# Designing a minibinder against a Chitinophaga Knr4/Smi1-like protein

The starting design is an 84-residue minibinder that lays its first helix and a later loop against the target, a Knr4/Smi1-like domain-containing protein from Chitinophaga.

Target sequence: MAYLDFIKNYLPRLSKARGCTEEEIIQLEQKHQLRLPAAYKEYLRLFGKNTGGLLEGFYTTIDEVEQNAATIEFDMVNTEHSHQFKIAPGMFFFGQWQGTVLYFICDGNENPPVYMVESLDDIVQYTNTFTDFVRAEGL

Starting binder: SKVKVTERDLRTMERLRKKINAVRKKRGKPPLSKDELYDELEALIEAAASEDEAIELLAAFFLGYGAPPKKSFLEKAIERVLGR

Backbone model:
Amino acid sequence: MAYLDFIKNYLPRLSKARGCTEEEIIQLEQKHQLRLPAAYKEYLRLFGKNTGGLLEGFYTTIDEVEQNAATIEFDMVNTEHSHQFKIAPGMFFFGQWQGTVLYFICDGNENPPVYMVESLDDIVQYTNTFTDFVRAEGL
Amino acid sequence: SKVKVTERDLRTMERLRKKINAVRKKRGKPPLSKDELYDELEALIEAAASEDEAIELLAAFFLGYGAPPKKSFLEKAIERVLGR
């Protein structure tokens, strides 16, 4: 593990965790027409099908990707926001907390900053790297 | 199981209220206060014929505002609303 090595001490507690296959990850990249960051792909290989309790309350499994996309699309249509915000190619919404706060990363960096979206006018860098996000929110 | 009110649960309900109010503002509706939100959730729970229907009614309510909480959160929300 290059990015999530800190989680090794907690793996016995995450016994139901189940990862994605390489084929599932490649299909996700093809569907979204982007190359996912290596840190996020490592997450998917470990937890992408079932987190085993990691990030409880977040929607971060591969089966939840479409729901995360639907949530941001709903917000674009149904809330007032600055016209400056645009969903750009390379942005990938990998998670959300209980339908309220969305999280995205961008392609081009293998361990990218995580951005937090509470409203379309209120977007902040939440952590410096994806690893830091998992460390801060995971357990 | 016994429901405990956590700091995160309170923040989540406030964030849900904020999201609901952002949608309501676009629709020209007044914002819901904390008490008004809880009163609406309570009314939905009381209208339900079963706990499963209560969960479904709450899920539909939040989905109408684009906010899909997990079933486990809705279960805890029912106990919190009725116990307030």
């Amino acid at each position: 593990m290059a990015y999530l090595d800190f989680i090794k001490n907690y793996l016995p507690r995450l016994s139901k965790a189940r990862g994605c296959t390489e084929e599932e990850i490649i299909q996700l990249e093809q569907k979204h027409q982007l190359r996912l960051p290596a840190a996020y792909k490592e997450y998917l290989r470990l937890f992408g099908k079932n987190t085993g309790g990691l990030l409880e309350g977040f929607y971060t499994t591969i089966d939840e990707v479409e729901q995360n996309a639907a949530t941001i699309e709903f917000d674009m249509v149904n809330t007032e926001h600055s016209h400056q915000f645009k969903i750009a190619p390379g942005m990938f919404f990998f998670g959300q907390w209980q339908g309220t706060v969305l999280y995205f990363i961008c392609d081009g960096n293998e361990n990218p900053p995580v951005y937090m979206v509470e409203s379309l006018d209120d977007i902040v860098q939440y952590t410096n790297t994806f690893t830091d996000f998992v460390r801060a929110e995971g357990l | 199981s016994k429901v405990k009110v956590t700091e995160r649960d309170l923040r989540t309900m406030e964030r849900l209220r904020k999201k609901i109010n952002a949608v309501r503002k676009k629709r020209g509706k007044p914002p819901l206060s904390k008490d008004e939100l809880y009163d609406e959730l309570e009314a939905l729970i009381e209208a339900a014929a079963s706990e499963d229907e209560a969960i479904e009614l709450l899920a539909a309510f939040f989905l109408g505002y684009g906010a899909p909480p997990k079933k486990s959160f809705l279960e805890k929300a029912i106990e919190r609303v009725l116990g307030r």

Along helix 1, binder Arg8, Arg15, Lys19 and Lys25 form salt bridges with target Glu137, Glu118, Asp75 and Glu80, respectively. In the loop, binder Lys70 lies against target Gly57, Tyr59 and Gln98 and pairs with target Glu64.

All structures and binding changes here are computational predictions, not experimental observations. Each round mutates the best binder so far, called the reference, and is compared with it.

## Round 1: Lys26Glu/Lys70Gln/Phe73Asn

The binder bearing Lys26Glu/Lys70Gln/Phe73Asn is predicted to hold the target far worse than the reference. It cannot be placed reliably, so only the old contacts offer clues. An acid replaces the lysine beside target Glu80, the charge facing target Glu64 disappears, and so does the ring resting on target Gln98. Any of these could contribute.

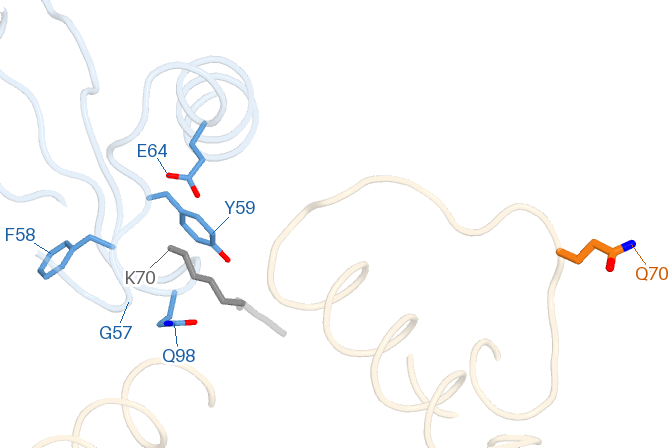
Lys70Gln overlaid on the earlier pose near target Tyr59, Glu64 and Gln98, with the old side chain gray, the new one orange and target residues blue. In every panel, a dashed line is a polar contact in that particular model; the text follows the consensus of the predictions, so the two can differ.

## Round 2: Arg27Gln

Arg27Gln leaves modelled binding about the same and is not kept. The helix 1 arginine only grazes target Phe74 and Asn78, and glutamine makes no lasting contact, so there seems little to lose.

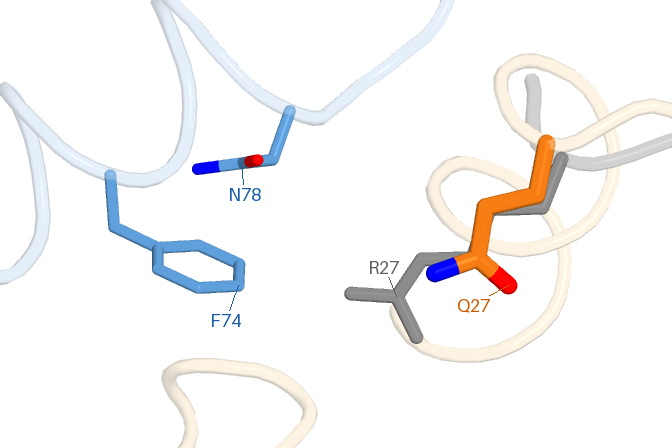
Arg27Gln beside target Phe74 and Asn78.

## Round 3: Arg8Met/Leu16Val/Ala22Gly

Consider Arg8Met/Leu16Val/Ala22Gly, which greatly hurts predicted binding. No trustworthy pose emerges. Methionine cannot replace the salt bridge to target Glu137, while valine and glycine offer less surface to target Thr100 and Thr79. Both also favor helices less than the residues they replace, so helix 1 itself may suffer.

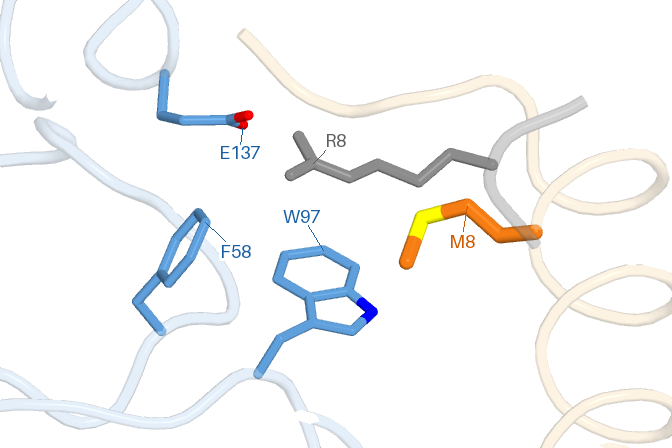
Arg8Met overlaid on the earlier pose, with target Phe58, Trp97 and Glu137.

## Round 4: Arg8Val/Lys26Thr/Gly64Tyr

Built into the reference, Arg8Val/Lys26Thr/Gly64Tyr sharply loosens computed binding. Binder Val8 still meets target Trp97 but cannot pair with Glu137. Binder Thr26 touches target Asn78 without reaching Thr79 or Glu80, and binder Tyr64, like the glycine, only brushes target Phe74. Binder Lys70 also loses its hold on target Gly57 and Gln98, so the cost may be spread across helix and loop.

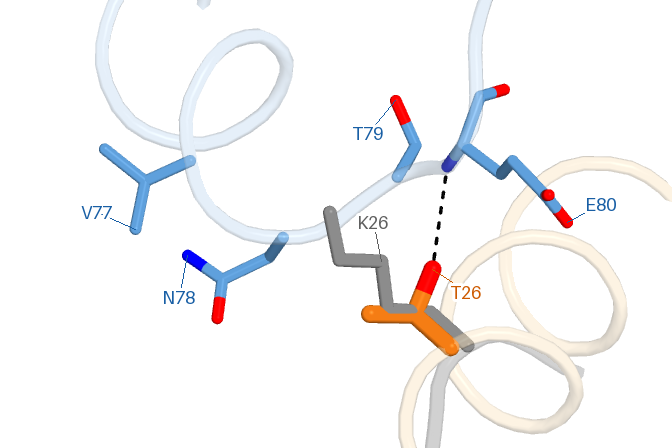
Lys26Thr with target Val77, Asn78, Thr79 and Glu80.

## Round 5: Gly66Leu/Ala67Ser/Phe73Glu

With Gly66Leu/Ala67Ser/Phe73Glu, the binder is expected to stick far less well than the reference. Its placement is uncertain. Originally, binder Gly66 and Ala67 skim the target around Gly99, and binder Phe73 leans on target Gln98. Losing the glycine's flexibility or the aromatic ring could matter, but the three effects cannot be separated here.

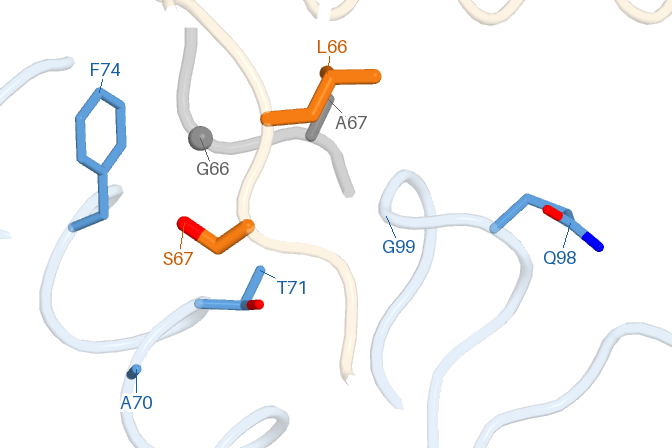
Gly66Leu and Ala67Ser overlaid on the earlier pose, near target Thr71, Phe74 and Gly99.

## Round 6: Lys26His

Lys26His makes little difference to predicted binding and is not adopted. Like lysine, histidine lies against target Asn78 and Thr79, and it hydrogen-bonds to target Glu80 and the Val77 backbone. Binder Arg27 gains a hydrogen bond to target Asn78, while binder Lys25 loses its packing against target Glu80. The exchange appears roughly even.

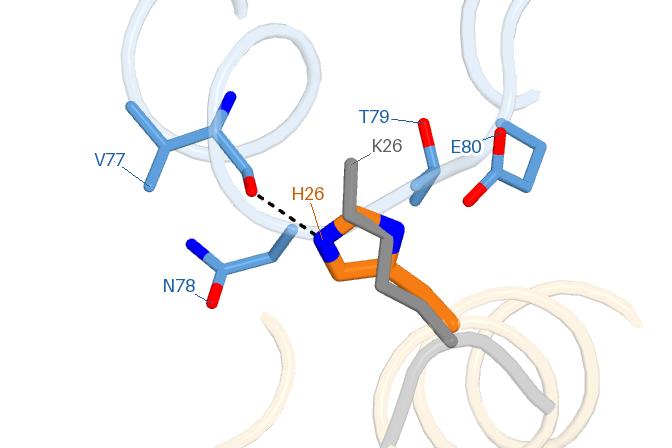
Lys26His with target Val77, Asn78, Thr79 and Glu80.

## Round 7: Val23Tyr

Take Val23Tyr, which leaves computed binding essentially unchanged. The larger ring settles against target Phe74 and Asn78, which valine hardly reaches, and binder Arg27 gains hydrogen bonds to that asparagine. However, binder Lys19 loses its salt bridge to target Asp75, and binder Lys70 its backbone bond to target Tyr59. The losses may offset the gains, and valine stays.

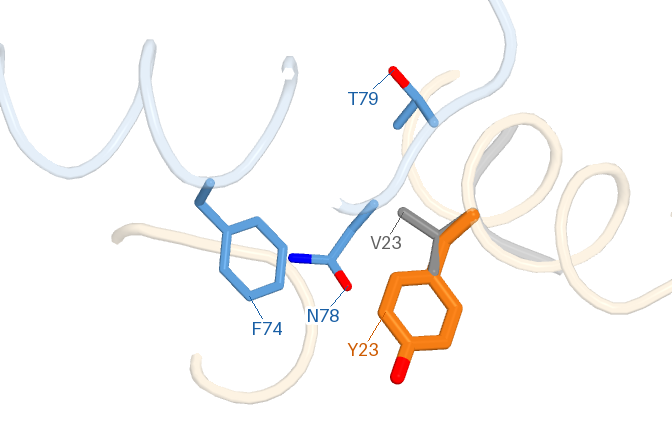
Val23Tyr beside target Phe74, Asn78 and Thr79.

## Round 8: Lys18Gln/Lys19Arg/Lys70His

Introduced into the reference, Lys18Gln/Lys19Arg/Lys70His greatly weakens modelled binding. Binder position 18 gives up only a marginal contact with target Glu118, and binder Arg19 preserves the links to target Asp75 and Gly99. Binder His70 retains only target Tyr59, losing Gly57, Phe58, Gln98 and the Glu64 salt bridge. This shorter, mostly neutral side chain is the likeliest cause, though it is not tested alone.

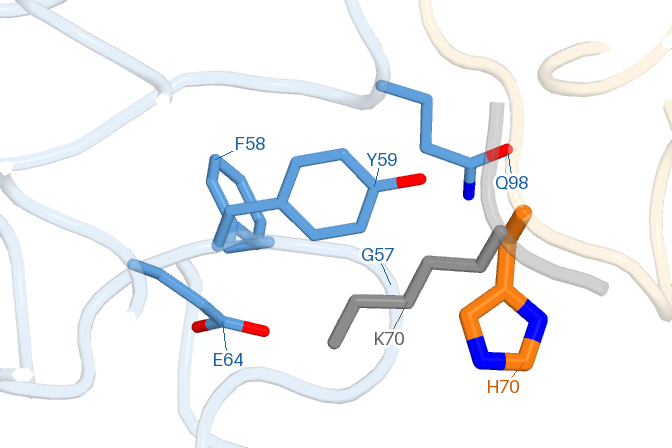
Lys70His with target Gly57, Phe58, Tyr59, Glu64 and Gln98.

## Round 9: Arg27Met

The binder carrying Arg27Met is predicted to bind about as well as the reference, which stays in place. Methionine loses arginine's faint contact with target Phe74 and Asn78. Since polar and hydrophobic replacements are both tolerated, this position probably contributes little.

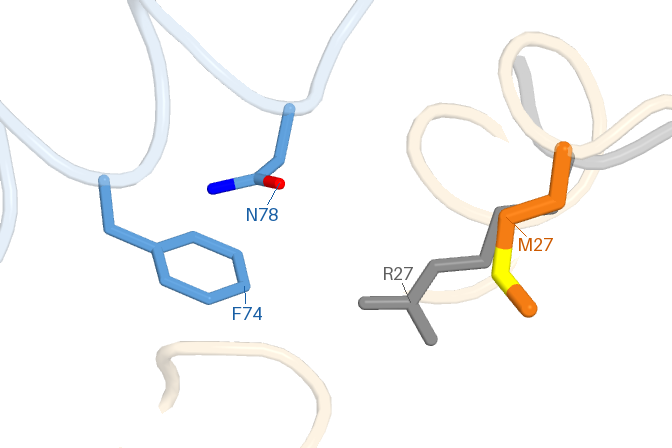
Arg27Met beside target Phe74 and Asn78.

## Round 10: Ala67Ser

Ala67Ser makes the design a better binder in the model, and it becomes the reference. Where alanine merely brushes target Gly99, serine hydrogen-bonds to target Gln67, Thr71 and Gln96. A hydroxyl seems to suit this polar patch, adding bonds with little bulk. The loss in round 5 therefore probably arises from the other mutations or from the combination.

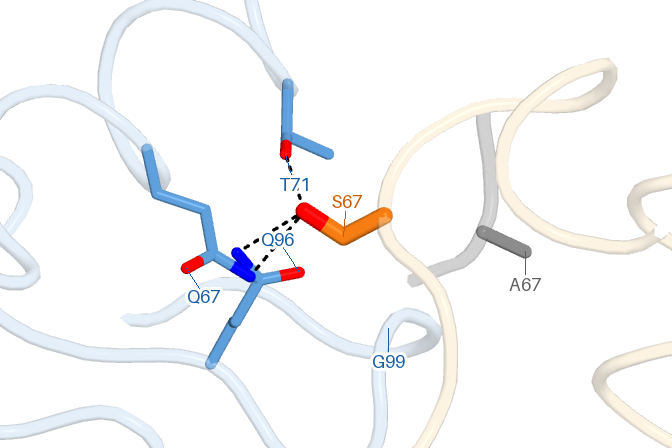
Ala67Ser with target Gln67, Thr71, Gln96 and Gly99.

## Round 11: Pro69Ser

Turning to Pro69Ser, predicted binding falls steeply. In the reference, this loop proline rests on target Gln98 and its backbone bonds to target Tyr59, but the variant has no dependable pose. Proline restricts backbone motion, which may help shape the loop in this particular sequence.

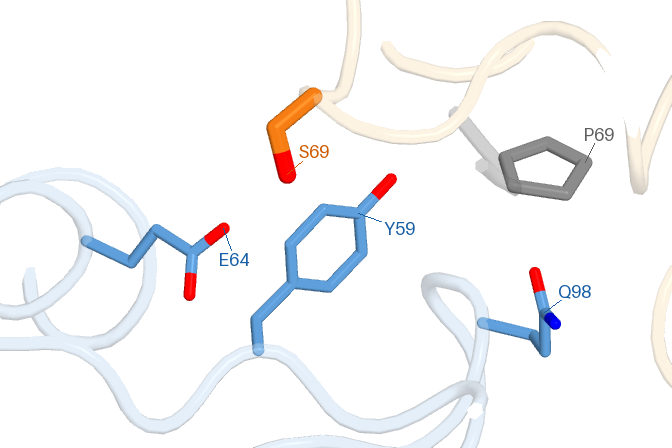
Pro69Ser overlaid on the earlier pose, with target Tyr59, Glu64 and Gln98.

## Round 12: Leu16Gln

Placed in the reference, Leu16Gln loosens predicted binding and is dropped. Glutamine keeps leucine's contact with target Thr100 and adds a hydrogen bond to the backbone of target Gln98. Binder Lys70 also gains a salt bridge to target Glu64 relative to the reference. These contacts do not explain the decline.

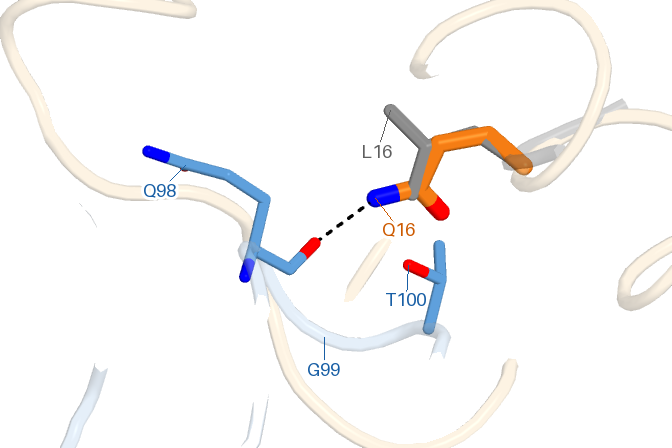
Leu16Gln with target Gln98, Gly99 and Thr100.

## Round 13: Leu16Lys/Gly64Asn/Pro69Ser

The binder bearing Leu16Lys/Gly64Asn/Pro69Ser is computed to stick better than the reference and replaces it, carrying Ala67Ser along. Binder Lys16 stays against target Thr100 and bonds to the Gln98 backbone, while binder Asn64 only grazes target Phe74. Binder Ser69 keeps the backbone bond to target Tyr59 but no longer rests on Gln98.

Elsewhere, binder Ser67 trades its bond to target Gln67 for bonds to the target backbone at Gln98 and Gly99. Binder Arg15 gains packing against target Glu118, and binder Lys70 loses its bond to target Phe58.

No single mutation can take the credit. Pro69Ser alone is very costly, and glutamine at binder position 16 makes the same backbone bond without benefit, so the mutations probably depend on one another.

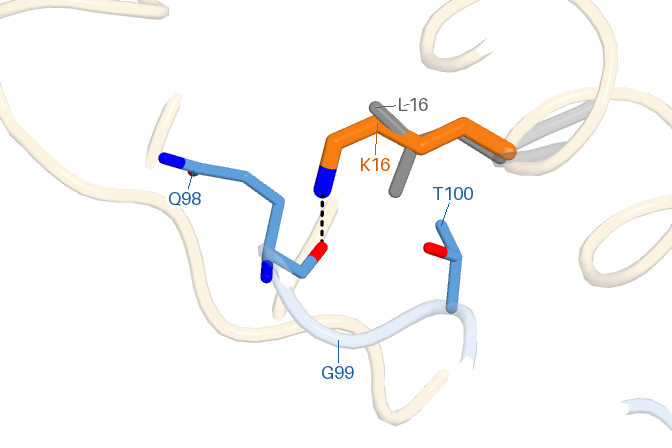
Leu16Lys with target Gln98, Gly99 and Thr100.

## Round 14: Arg15Asn/Asn64Ser/Lys70Tyr

Arg15Asn/Asn64Ser/Lys70Tyr makes expected binding far worse. Binder Asn15 loses arginine's contacts with target Thr100, Val101 and Glu118, salt bridge included, and binder Ser64 has no stable contact. The pose shifts, leaving binder Tyr70 against target Thr71, Gln96 and Gly99 instead of lysine's partners. Binder Ser67 lets go of target Gly99, and binder Pro68 loses its bond to target Tyr59. Removing two charged anchors plausibly lets the binder slide.

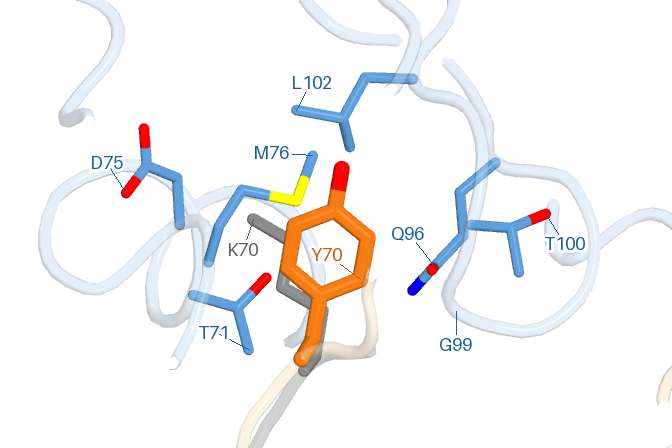
Lys70Tyr with the old binder overlaid on the new pose, near target Thr71, Gln96 and Gly99.

## Round 15: Arg8Leu/Lys25Tyr/Lys70Thr

Now consider Arg8Leu/Lys25Tyr/Lys70Thr, which severely hurts modelled binding. Binder Leu8 no longer engages target Phe58, Trp97 or Glu137. Binder Tyr25 still touches target Glu80, and binder Thr70 still holds target Tyr59 and Gln98, but neither forms a salt bridge. The remaining contacts apparently cannot make up for the lost charge pairing.

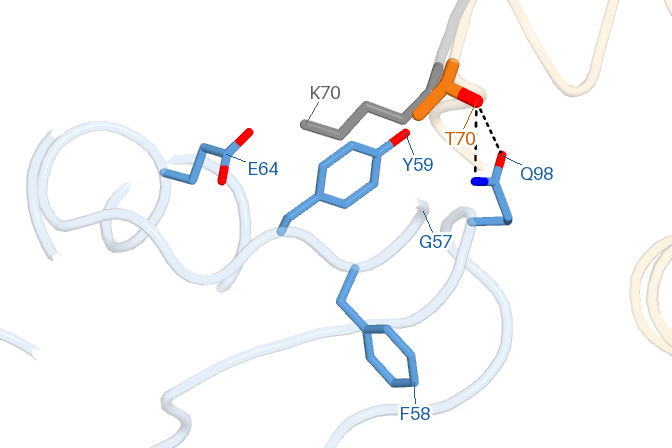
Lys70Thr with target Gly57, Phe58, Tyr59, Glu64 and Gln98.

## Round 16: Arg8His/Lys16Glu/Gly66Glu

Engineered into the reference, Arg8His/Lys16Glu/Gly66Glu greatly loosens predicted binding. No reliable complex is obtained. The variant lacks the arginine that pairs with target Glu137, and it puts acids at positions formerly beside target Thr100 and Gly99. Repulsion from an already acidic site is a plausible cause.

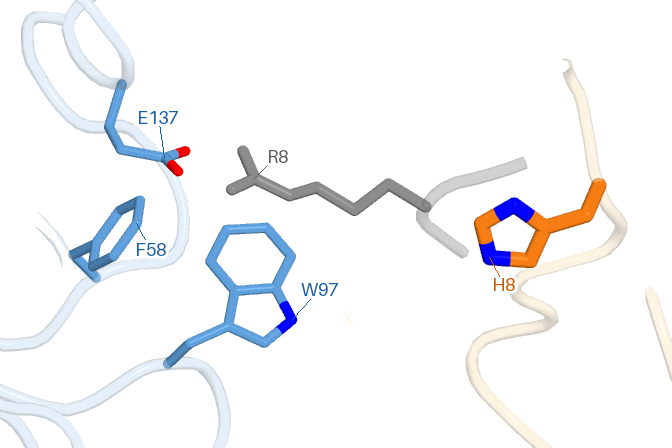
Arg8His overlaid on the earlier pose, with target Phe58, Trp97 and Glu137.

## The resulting design and what the target wants

The best design comes from round 13 and carries Leu16Lys/Gly64Asn/Ala67Ser/Pro69Ser. It is predicted to bind far better than the start, with a confidently modelled interface.

Final binder: SKVKVTERDLRTMERKRKKINAVRKKRGKPPLSKDELYDELEALIEAAASEDEAIELLAAFFLNYGSPSKKSFLEKAIERVLGR

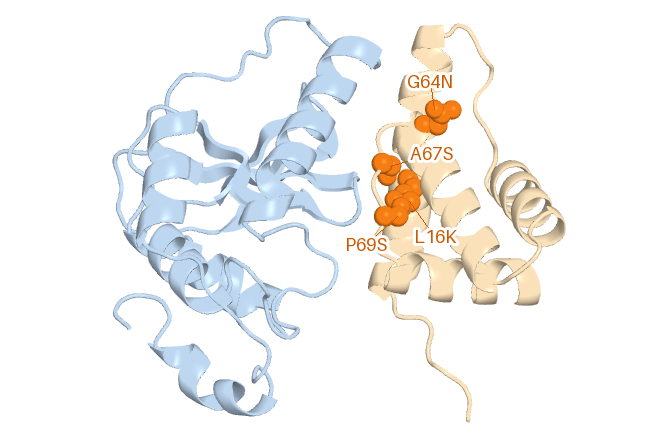
The whole final complex, with the target pale blue, the binder pale orange and side chains that differ from the start as orange spheres.

The predictions favor long, positive side chains facing the target's acids: binder Arg8, Arg15, Lys19 and Lys25 on helix 1, and Lys70 in the loop. Every variant that replaces Arg8 or Lys70 fares far worse, although each also carries other mutations. Binder Thr12 and Phe73 add packing against target Gln98.

In the loop, the clearest single gain is a small hydroxyl side chain at binder position 67, which ends up bonded to the target backbone at Gln98 and Gly99. Binder Lys16, Asn64 and Ser69 are supported only as a set. Tyrosine at binder position 23, histidine at 26 and glutamine or methionine at 27 are tolerated in the starting design without benefit.

The predictions argue against stripping positive anchors, adding acids to the binding face, or introducing Leu16Gln or Pro69Ser alone.